Mutations in a minibinder against a tail assembly chaperone

Target, tail assembly chaperone: MMELTINEQIYGFNFGVGFLKEINKKVTMPDESIPKKMKEVGLKYYVAEMLDGDVLALIEILKTANVGTEPRVTEKMLSDYIDDESTDLDGLFEEVQDFLSKANATKKDFRKIQKAYEEQMEAEEEQKMAAKAMRDAMLPKEQTS

Starting binder: MRKIREIFKKIKREYKELIEYIRALIDHYKENGGKISKRFLRFLIREAFSEFERKAEELLKLV

Folding the sequences together gives this model.
């Protein structure tokens, strides 16, 4: 279980089956196998947004992971914690990702999402390089006739 | 002969399913504007194309 100390209080965050059910309910999209059916994909949505650096996604993940644990944390408490200059935000992102990558309920899904995200980032960089090369090849030059 | 024809039929079916899925994603995104980021829509579409590519490669191993 992940822990954070906020205002000298220890708050727990559990990335178990309960977390998985609650986070997934937040977002639905068409099922890739049967597009007329809807599929709960909240974990995929919030993990993808978090990997892209979205602080609000990080807050939603943490808030959802705290629901079944006492003491309860609020969105404002998490926002204030992140706003504090002494908070290692990059470290917080890394810690949450580490727990998701190791938890039985989330590790398979997390690694699959992370792999897909990384592949798309690489593909984007390749497209930028190809577009630059194409632009350079299309620059005006004298044509021999 | 028959094996190659069956493989081609499977690829055509997978492609049709891919297009139907992408249409459903876009329709859902338009109906739920503001809830789903355009970046996430693009993420899902790219993932779907990658999965189609993987399935096509698996079918080629049967040749």
């Amino acid at each position: 279980m992940m822990e954070l100390t906020i205002n000298e209080q220890i708050y727990g965050f559990n990335f178990g089956v309960g977390f998985l059910k609650e986070i997934n309910k937040k977002v639905t999209m068409p099922d890739e196998s049967i597009p007329k059916k809807m599929k709960e994909v909240g974990l995929k949505y919030y993990v993808a947004e978090m990997l892209d650096g979205d602080v609000l996604a990080l807050i939603e993940i943490l808030k959802t992971a705290n629901v079944g644990t006492e003491p309860r944390v609020t969105e404002k408490m998490l926002s204030d914690y992140i706003d504090d200059e002494s908070t290692d935000l990059d470290g917080l992102f890394e810690e949450v990702q580490d727990f998701l990558s190791k938890a039985n309920a989330t590790k398979k899904d997390f690694r699959k999402i992370q792999k897909a995200y990384e592949e798309q980032m690489e593909a984007e960089e390749e497209q930028k390089m190809a577009a630059k090369a194409m632009r350079d090849a299309m620059l005006p030059k004298e044509q021999t006739s | 002969m028959r094996k190659i024809r069956e493989i081609f039929k499977k690829i055509k079916r997978e492609y049709k399913e891919l297009i139907e899925y992408i249409r459903a994603l876009i329709d859902h995104y338009k109906e739920n504007g503001g809830k789903i980021s355009k970046r996430f829509l693009r993420f899902l579409i790219r993932e779907a194309f990658s999965e189609f590519e993987r399935k096509a490669e698996e079918l080629l191993k049967l040749v």

All structures and binding outcomes described here are computed predictions, not measurements.

1. Ile36Tyr alters the loop between the binder's two helices, where the isoleucine rests against target Met29. Think of this mutation as a downgrade to predicted binding, so the starting design remains the parent. The tyrosine reaches target Val27 and Tyr45 as well as Met29, but binder Arg39 trades its salt bridge to target Glu49 for one to Glu124, and binder Phe43 loses a backbone hydrogen bond to target Gln120. The larger ring may shift the neighbouring helix out of position.

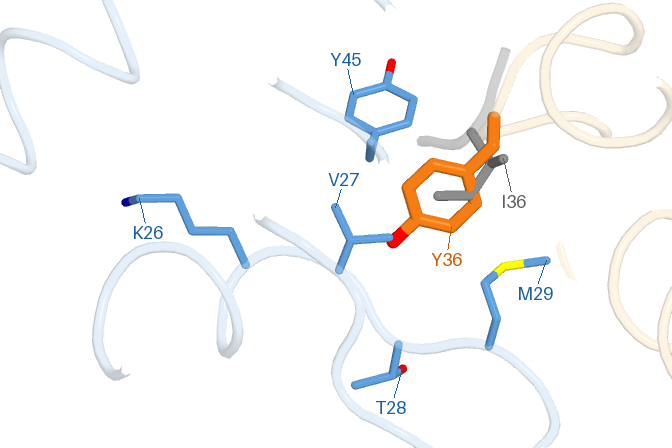
Ile36Tyr beside target Val27, Met29 and Tyr45, with the old side chain in gray, the new one in orange and target residues in blue. Each close-up shows one of several predicted models, with close polar atoms joined by dashes; the description keeps to bonds found in a majority of the models.

2. The binder is changed by Tyr21Lys, Leu25Phe and Glu47Asn. In its first helix, Tyr21 lies along target Pro30, Asp31, Glu32 and Pro35, and Leu25 meets Pro30; in its second, Glu47 pairs with target Lys44. What follows for predicted binding is severe impairment, and the parent stands. The variant cannot be placed reliably on the target, so its contacts are unknown. Losing an aromatic surface and a charge pair together is a plausible cause, but no mutation can be singled out.

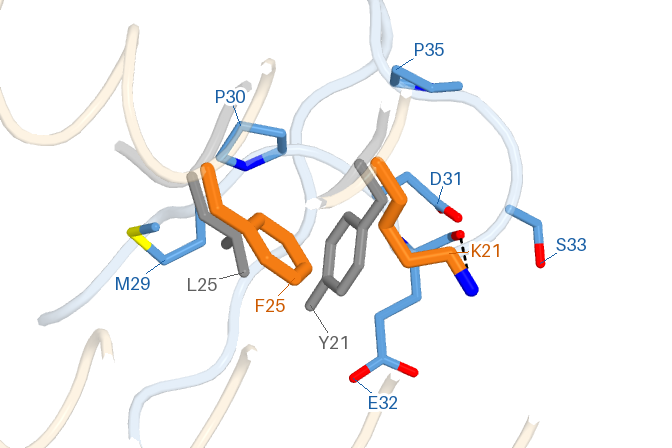
Tyr21Lys and Leu25Phe near target Met29, Pro30, Asp31, Glu32 and Pro35.

3. Ser37Thr replaces a binder loop residue that hydrogen-bonds to target Glu49. Its effect on predicted binding is favorable, and the variant becomes the parent. Threonine keeps the hydrogen bond, although binder Tyr21 slips off target Pro30. No new contact accounts for the gain; the branched side chain may steady the hydroxyl just ahead of the second helix.

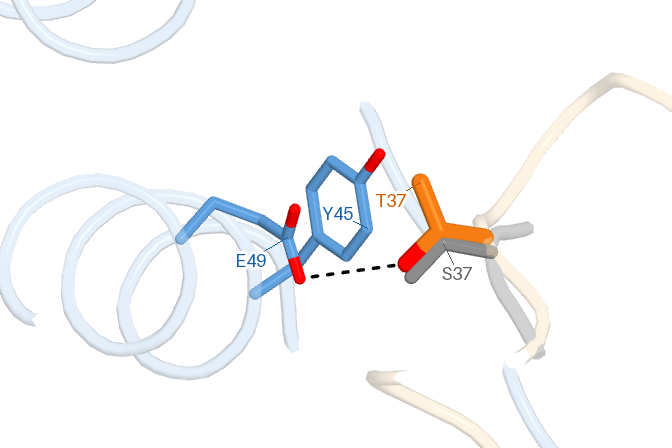
Ser37Thr with target Tyr45 and Glu49.

4. Lys55Arg lies in the binder's second helix, at a position with no lasting hold on the target. With this mutation, predicted binding holds about steady, and the parent is unchanged. Arginine finds no partner either, as might be expected when one positive side chain replaces another away from the interface.

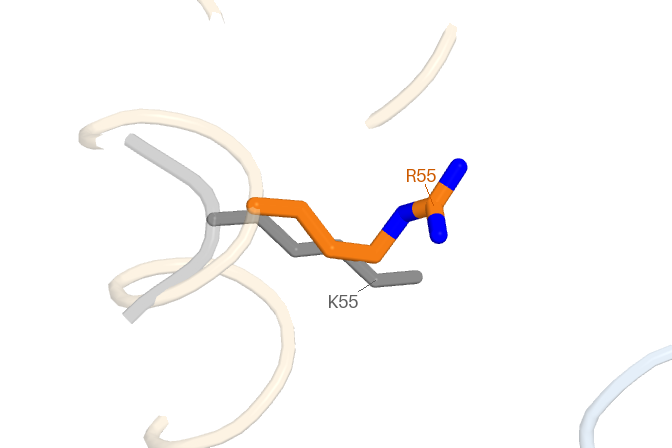
Lys55Arg, with no target residue near enough to be drawn.

5. This variant combines Thr37Arg, Phe40Tyr and Ser50Arg. Binder Thr37 hydrogen-bonds to target Glu49, Phe40 sits against target Lys44, Tyr45 and Ala48, and Ser50 only grazes target Glu119. On the matter of these mutations, predicted binding suffers, and none is kept. Arg37 forms salt bridges with target Glu49 and Asp54, Arg50 forms one with Glu119, and Tyr40 keeps the old ring's partners. However, binder Phe43 leaves target Lys44, and binder Leu44 leaves target Met29. The exposed charge pairs may not repay this lost packing, though the responsible mutation is unclear.

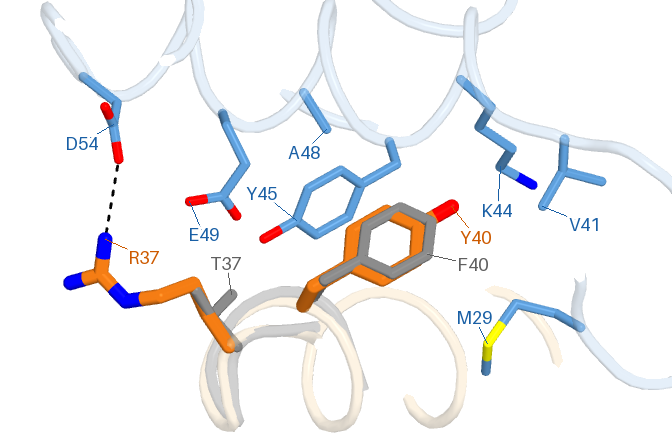
Phe40Tyr and Thr37Arg among target Lys44, Tyr45, Ala48, Glu49 and Asp54.

6. Glu17Ile replaces a glutamate in the binder's first helix that makes no consistent contact with the target. Think of it as an upgrade to predicted binding; the variant is the new parent. Isoleucine settles against Ser33 and Pro35 in a target loop, binder Glu20 also reaches Pro35, and binder Tyr21 regains target Pro30. A compact, uncharged side chain probably suits the proline ring, and removing a negative charge near target Glu32 may help too.

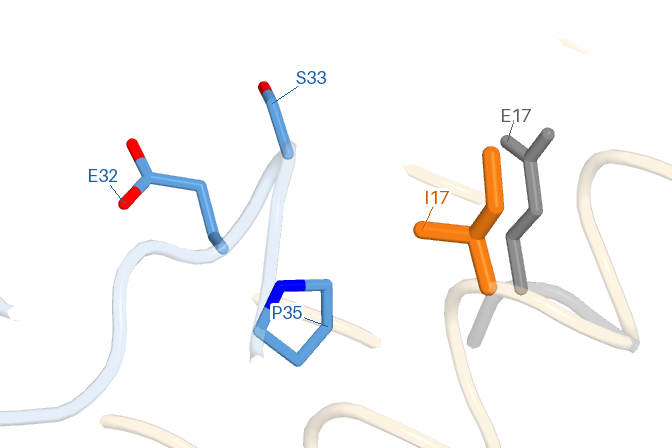
Glu17Ile beside target Glu32, Ser33 and Pro35.

7. The binder is changed by Met1Ser, Ile36Val and Arg46His. Its Met1 does not engage the target, Ile36 now touches target Met29 and Tyr45, and Arg46 lies against target Gln120 while forming a salt bridge with Glu124. What follows for predicted binding is enhancement, and all three mutations enter the parent. Ser1 stays free, and Val36 retains both partners. His46 gives up the salt bridge and lies against target Glu119, Gln120 and Ala123, while binder Phe43 loses its backbone hydrogen bond to Gln120. A ring against this target helix or a smaller loop residue could each help, but their contributions cannot be separated.

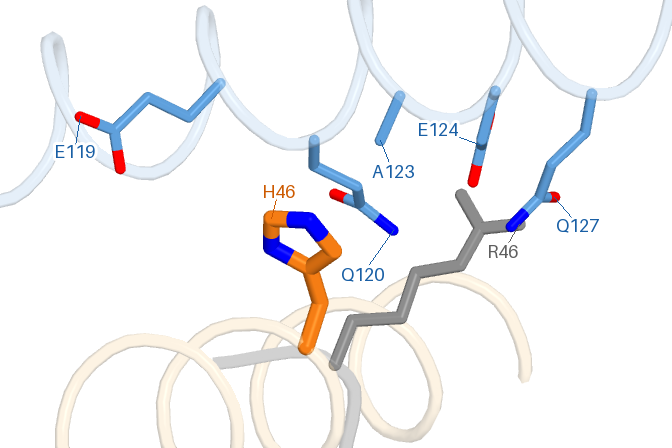
Arg46His with target Glu119, Gln120, Ala123 and Glu124.

8. Ala48Gly removes a methyl group from the binder's second helix, at a site with no persistent target contact. The effect on predicted binding is strongly detrimental, and the parent is retained. Glycine makes no contact either, yet binder Tyr21 loses target Pro30 and Pro35, and binder Thr37 fits less closely against target Glu49. Binder Glu47 gains target Ala116. Glycine generally loosens helices, but the contacts do not explain why these distant positions respond.

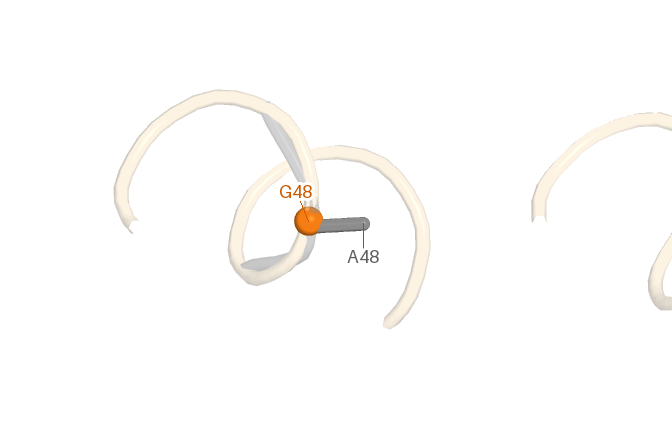
Ala48Gly, with no target residue within drawing range.

9. Here Ala48Gly is joined by Arg42Lys and Glu51Asn, all in the binder's second helix. Of the original residues, only Arg42 engages the target, through a salt bridge to Glu124. With these mutations, predicted binding is roughly level, and the parent stays. Lys42 merely brushes target Gln120, Gly48 and Asn51 remain out of contact, and binder Leu25 gains target Met29. The contacts do not show why glycine is tolerated here, so its cost in variant 8 cannot be read as a general rule.

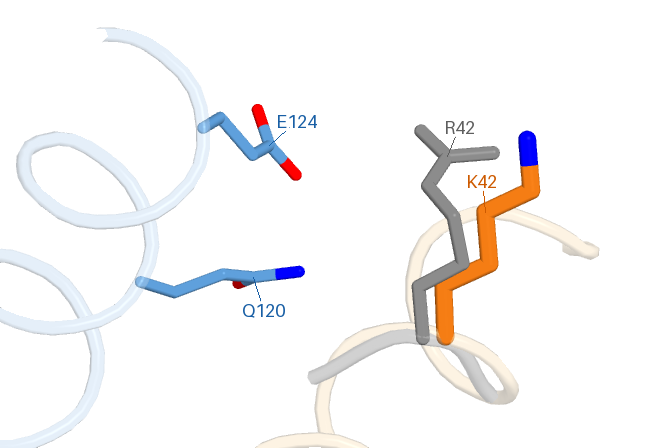
Arg42Lys near target Gln120 and Glu124.

10. The next variant carries Glu20Ala, Thr37Ile and Leu44Met. Binder Glu20 touches target Pro35, Thr37 rests on and hydrogen-bonds to target Glu49, and Leu44 meets target Met29. On the matter of this combination, predicted binding suffers badly, and it is discarded. Each new residue keeps its neighbour, but Ile37 cannot form the hydrogen bond. Binder Arg39 also abandons target Glu49 for Tyr117 and Glu124, while binder Phe43 and His46 lose target Lys44 and Glu119, respectively. Leaving the Glu49 carboxylate without these polar partners is a likely cost, although the other mutations may contribute.

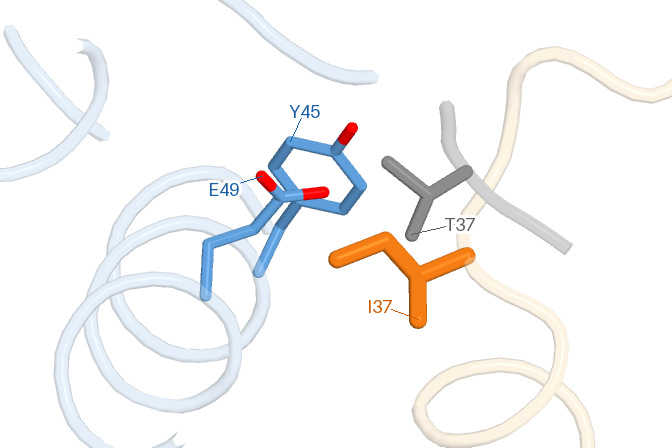
Thr37Ile with target Tyr45 and Glu49.

11. Arg42Lys now appears alone, replacing the binder arginine that pairs with target Glu124. Think of it as a neutral mutation for predicted binding; the parent keeps arginine. Lysine loses the salt bridge and only skims target Gln120, which suggests that this peripheral charge pair contributes little.

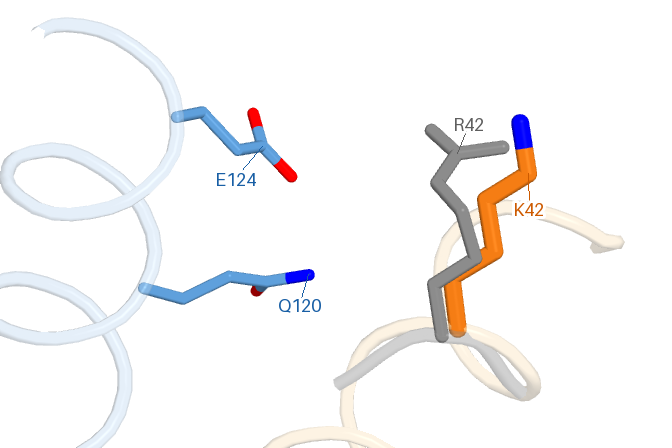
Arg42Lys alongside target Gln120 and Glu124.

12. The binder is changed by Ile17Gly, Glu20Asp and Phe40Trp. Its Ile17 covers target Ser33 and Pro35, Glu20 also meets Pro35, and Phe40 lies on target Lys44, Tyr45 and Ala48. What follows for predicted binding is a large impairment, and the parent is unchanged. Gly17 loses the target loop, and Asp20 scarcely reaches it. Trp40 exchanges target Ala48 for Met29, while binder Val36 loses Met29 and binder Thr37 detaches from target Glu49. The first helix plausibly has too little side chain left and position 40 too much, but neither effect is isolated.

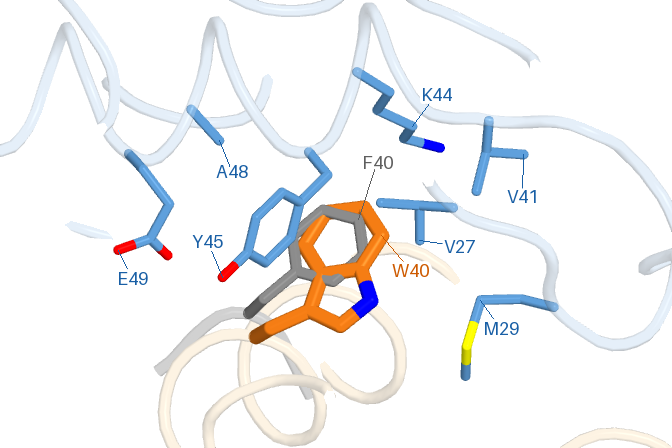
Phe40Trp among target Met29, Lys44, Tyr45, Ala48 and Glu49.

13. Ile17Thr puts a smaller, more polar residue where the binder meets target Ser33 and Pro35. The effect on predicted binding is neutral, and isoleucine stays in the parent. Threonine preserves both contacts. Since both residues branch at the beta carbon, a compact, uncharged shape seems to matter more here than strong hydrophobicity.

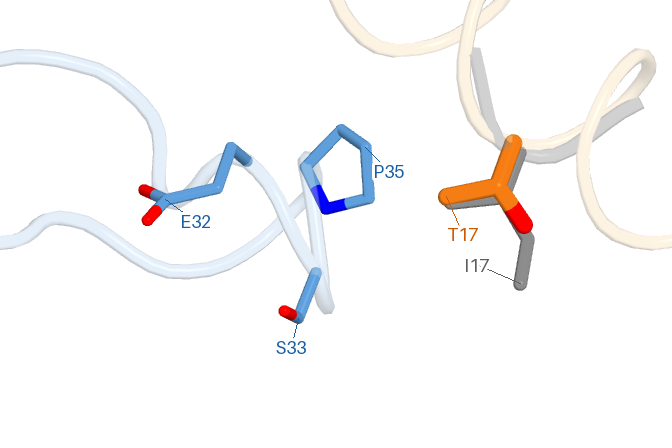
Ile17Thr beside target Glu32, Ser33 and Pro35.

14. Tyr21His changes the binder ring that spans target Pro30, Asp31, Glu32 and Pro35. With this mutation, predicted binding weakens, and the parent is retained. Histidine keeps only Glu32, while binder Glu20 loses target Pro35 and binder Phe43 loses target Ala48. Aromatic rings often stack well on proline, and the smaller, more polar imidazole is probably unable to cover this stretch as tyrosine does.

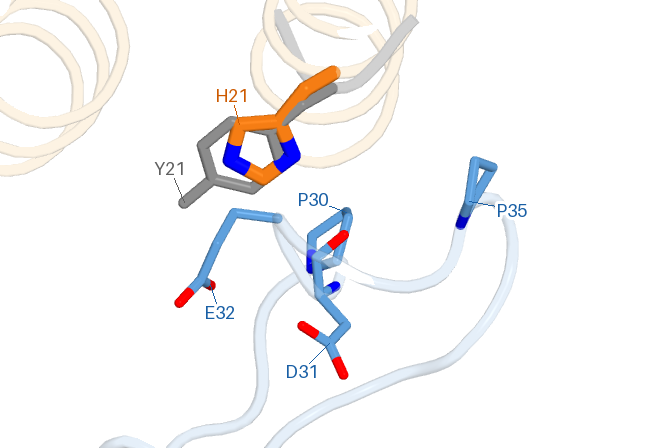
Tyr21His with target Pro30, Asp31, Glu32 and Pro35.

15. Leu25Arg introduces a charge where the binder's first helix rests on target Pro30. On the matter of this mutation, predicted binding suffers greatly, and leucine is kept. Arginine touches target Met29 and Pro30 and hydrogen-bonds to the Pro30 backbone, but binder Tyr21 loses both target prolines and binder Glu20 loses Pro35. The long, charged side chain appears to disturb a nonpolar patch, at a cost the new hydrogen bond does not cover.

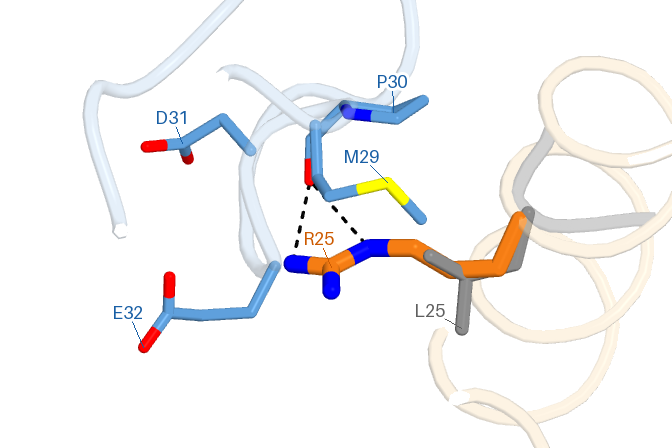
Leu25Arg near target Met29, Pro30, Asp31 and Glu32.

16. Lys10Glu, in the binder's first helix, accompanies Ser50Val and Lys61Glu in its second. None of the old residues has a stable target contact in the parent. Think of the set as neutral for predicted binding; it is not carried forward. The glutamates make no lasting contact, and Val50 only just reaches target Glu119. Even charge reversal seems to be tolerated away from the interface.

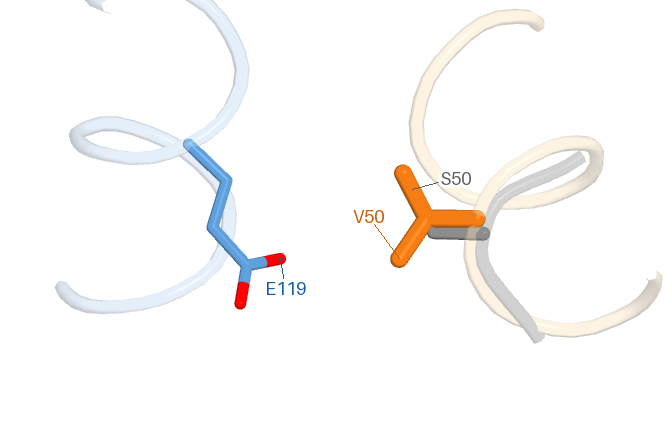
Ser50Val near target Glu119.

17. The binder is changed by His46Phe, at the residue lying against target Glu119, Gln120 and Ala123. What follows for predicted binding is no net effect, and histidine remains in the parent. Phenylalanine touches the same residues, suggesting that this site accepts a flat ring and does not depend on histidine's nitrogens.

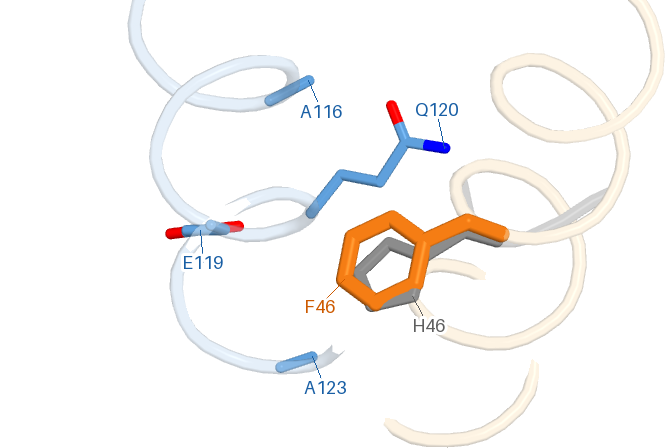
His46Phe with target Ala116, Glu119, Gln120 and Ala123.

18. Leu25Ile exchanges the binder leucine on target Pro30 for its isomer. The effect on predicted binding is negligible, and the parent stands. Isoleucine keeps Pro30 and adds target Met29, while binder Val36 loses Met29. Similar size and nonpolar character probably make this an even trade.

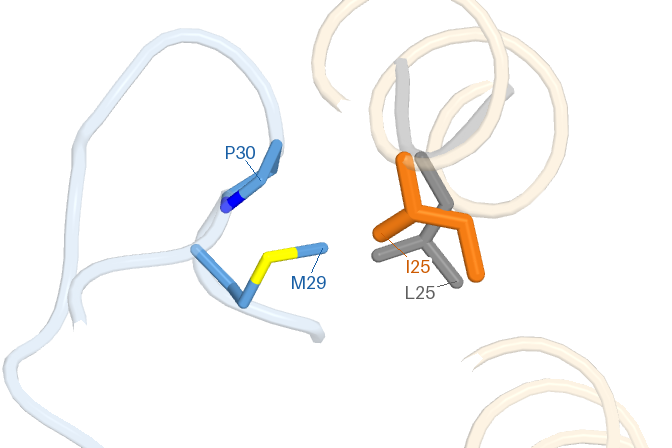
Leu25Ile beside target Met29 and Pro30.

The best design is variant 7, which carries Met1Ser, Glu17Ile, Ile36Val, Ser37Thr and Arg46His. It is predicted to bind far better than the starting design, and its interface is modelled with confidence.

Final binder: SRKIREIFKKIKREYKILIEYIRALIDHYKENGGKVTKRFLRFLIHEAFSEFERKAEELLKLV

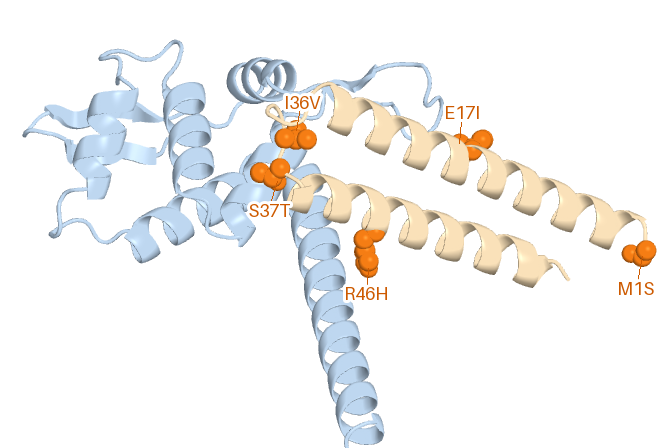
The final complex, with the target in pale blue, the binder in pale orange and side chains that differ from the start as orange spheres.

Along the target segment from Thr28 to Pro35, the predictions favor close packing by mostly uncharged side chains. The binder does best with isoleucine or threonine at 17, tyrosine at 21 to span the prolines, and leucine or isoleucine at 25. Binder Ala24, His28, Val36 and Leu44 complete the cover over target Met29 and Pro30. His28 also hydrogen-bonds to the target Thr28 backbone, though it is never varied.

On the target helix bearing Lys44 to Asp52, the predictions favor aromatic packing flanked by polar partners. Binder Phe40 and Phe43 supply the rings, Thr37 offers a hydroxyl to target Glu49, Arg39 pairs with target Glu49 and Asp52, and Glu47 pairs with target Lys44. Of these, only the choice of threonine is tested alone. Phe43 also reaches the target helix around Gln120, where histidine and phenylalanine serve about equally at binder position 46, and the salt bridge from binder Arg42 appears dispensable.

The predictions argue against tyrosine at binder position 36, histidine at 21 and arginine at 25. Glycine at 48 is a risk that depends on context. Glycine at 17, larger rings at 40 and loss of the hydroxyl at 37 are also suspect, although they occur only in combinations. Overall, the predictions favor preserving the fit around target Met29, Pro30, Pro35 and Glu49 over adding bulk or salt bridges.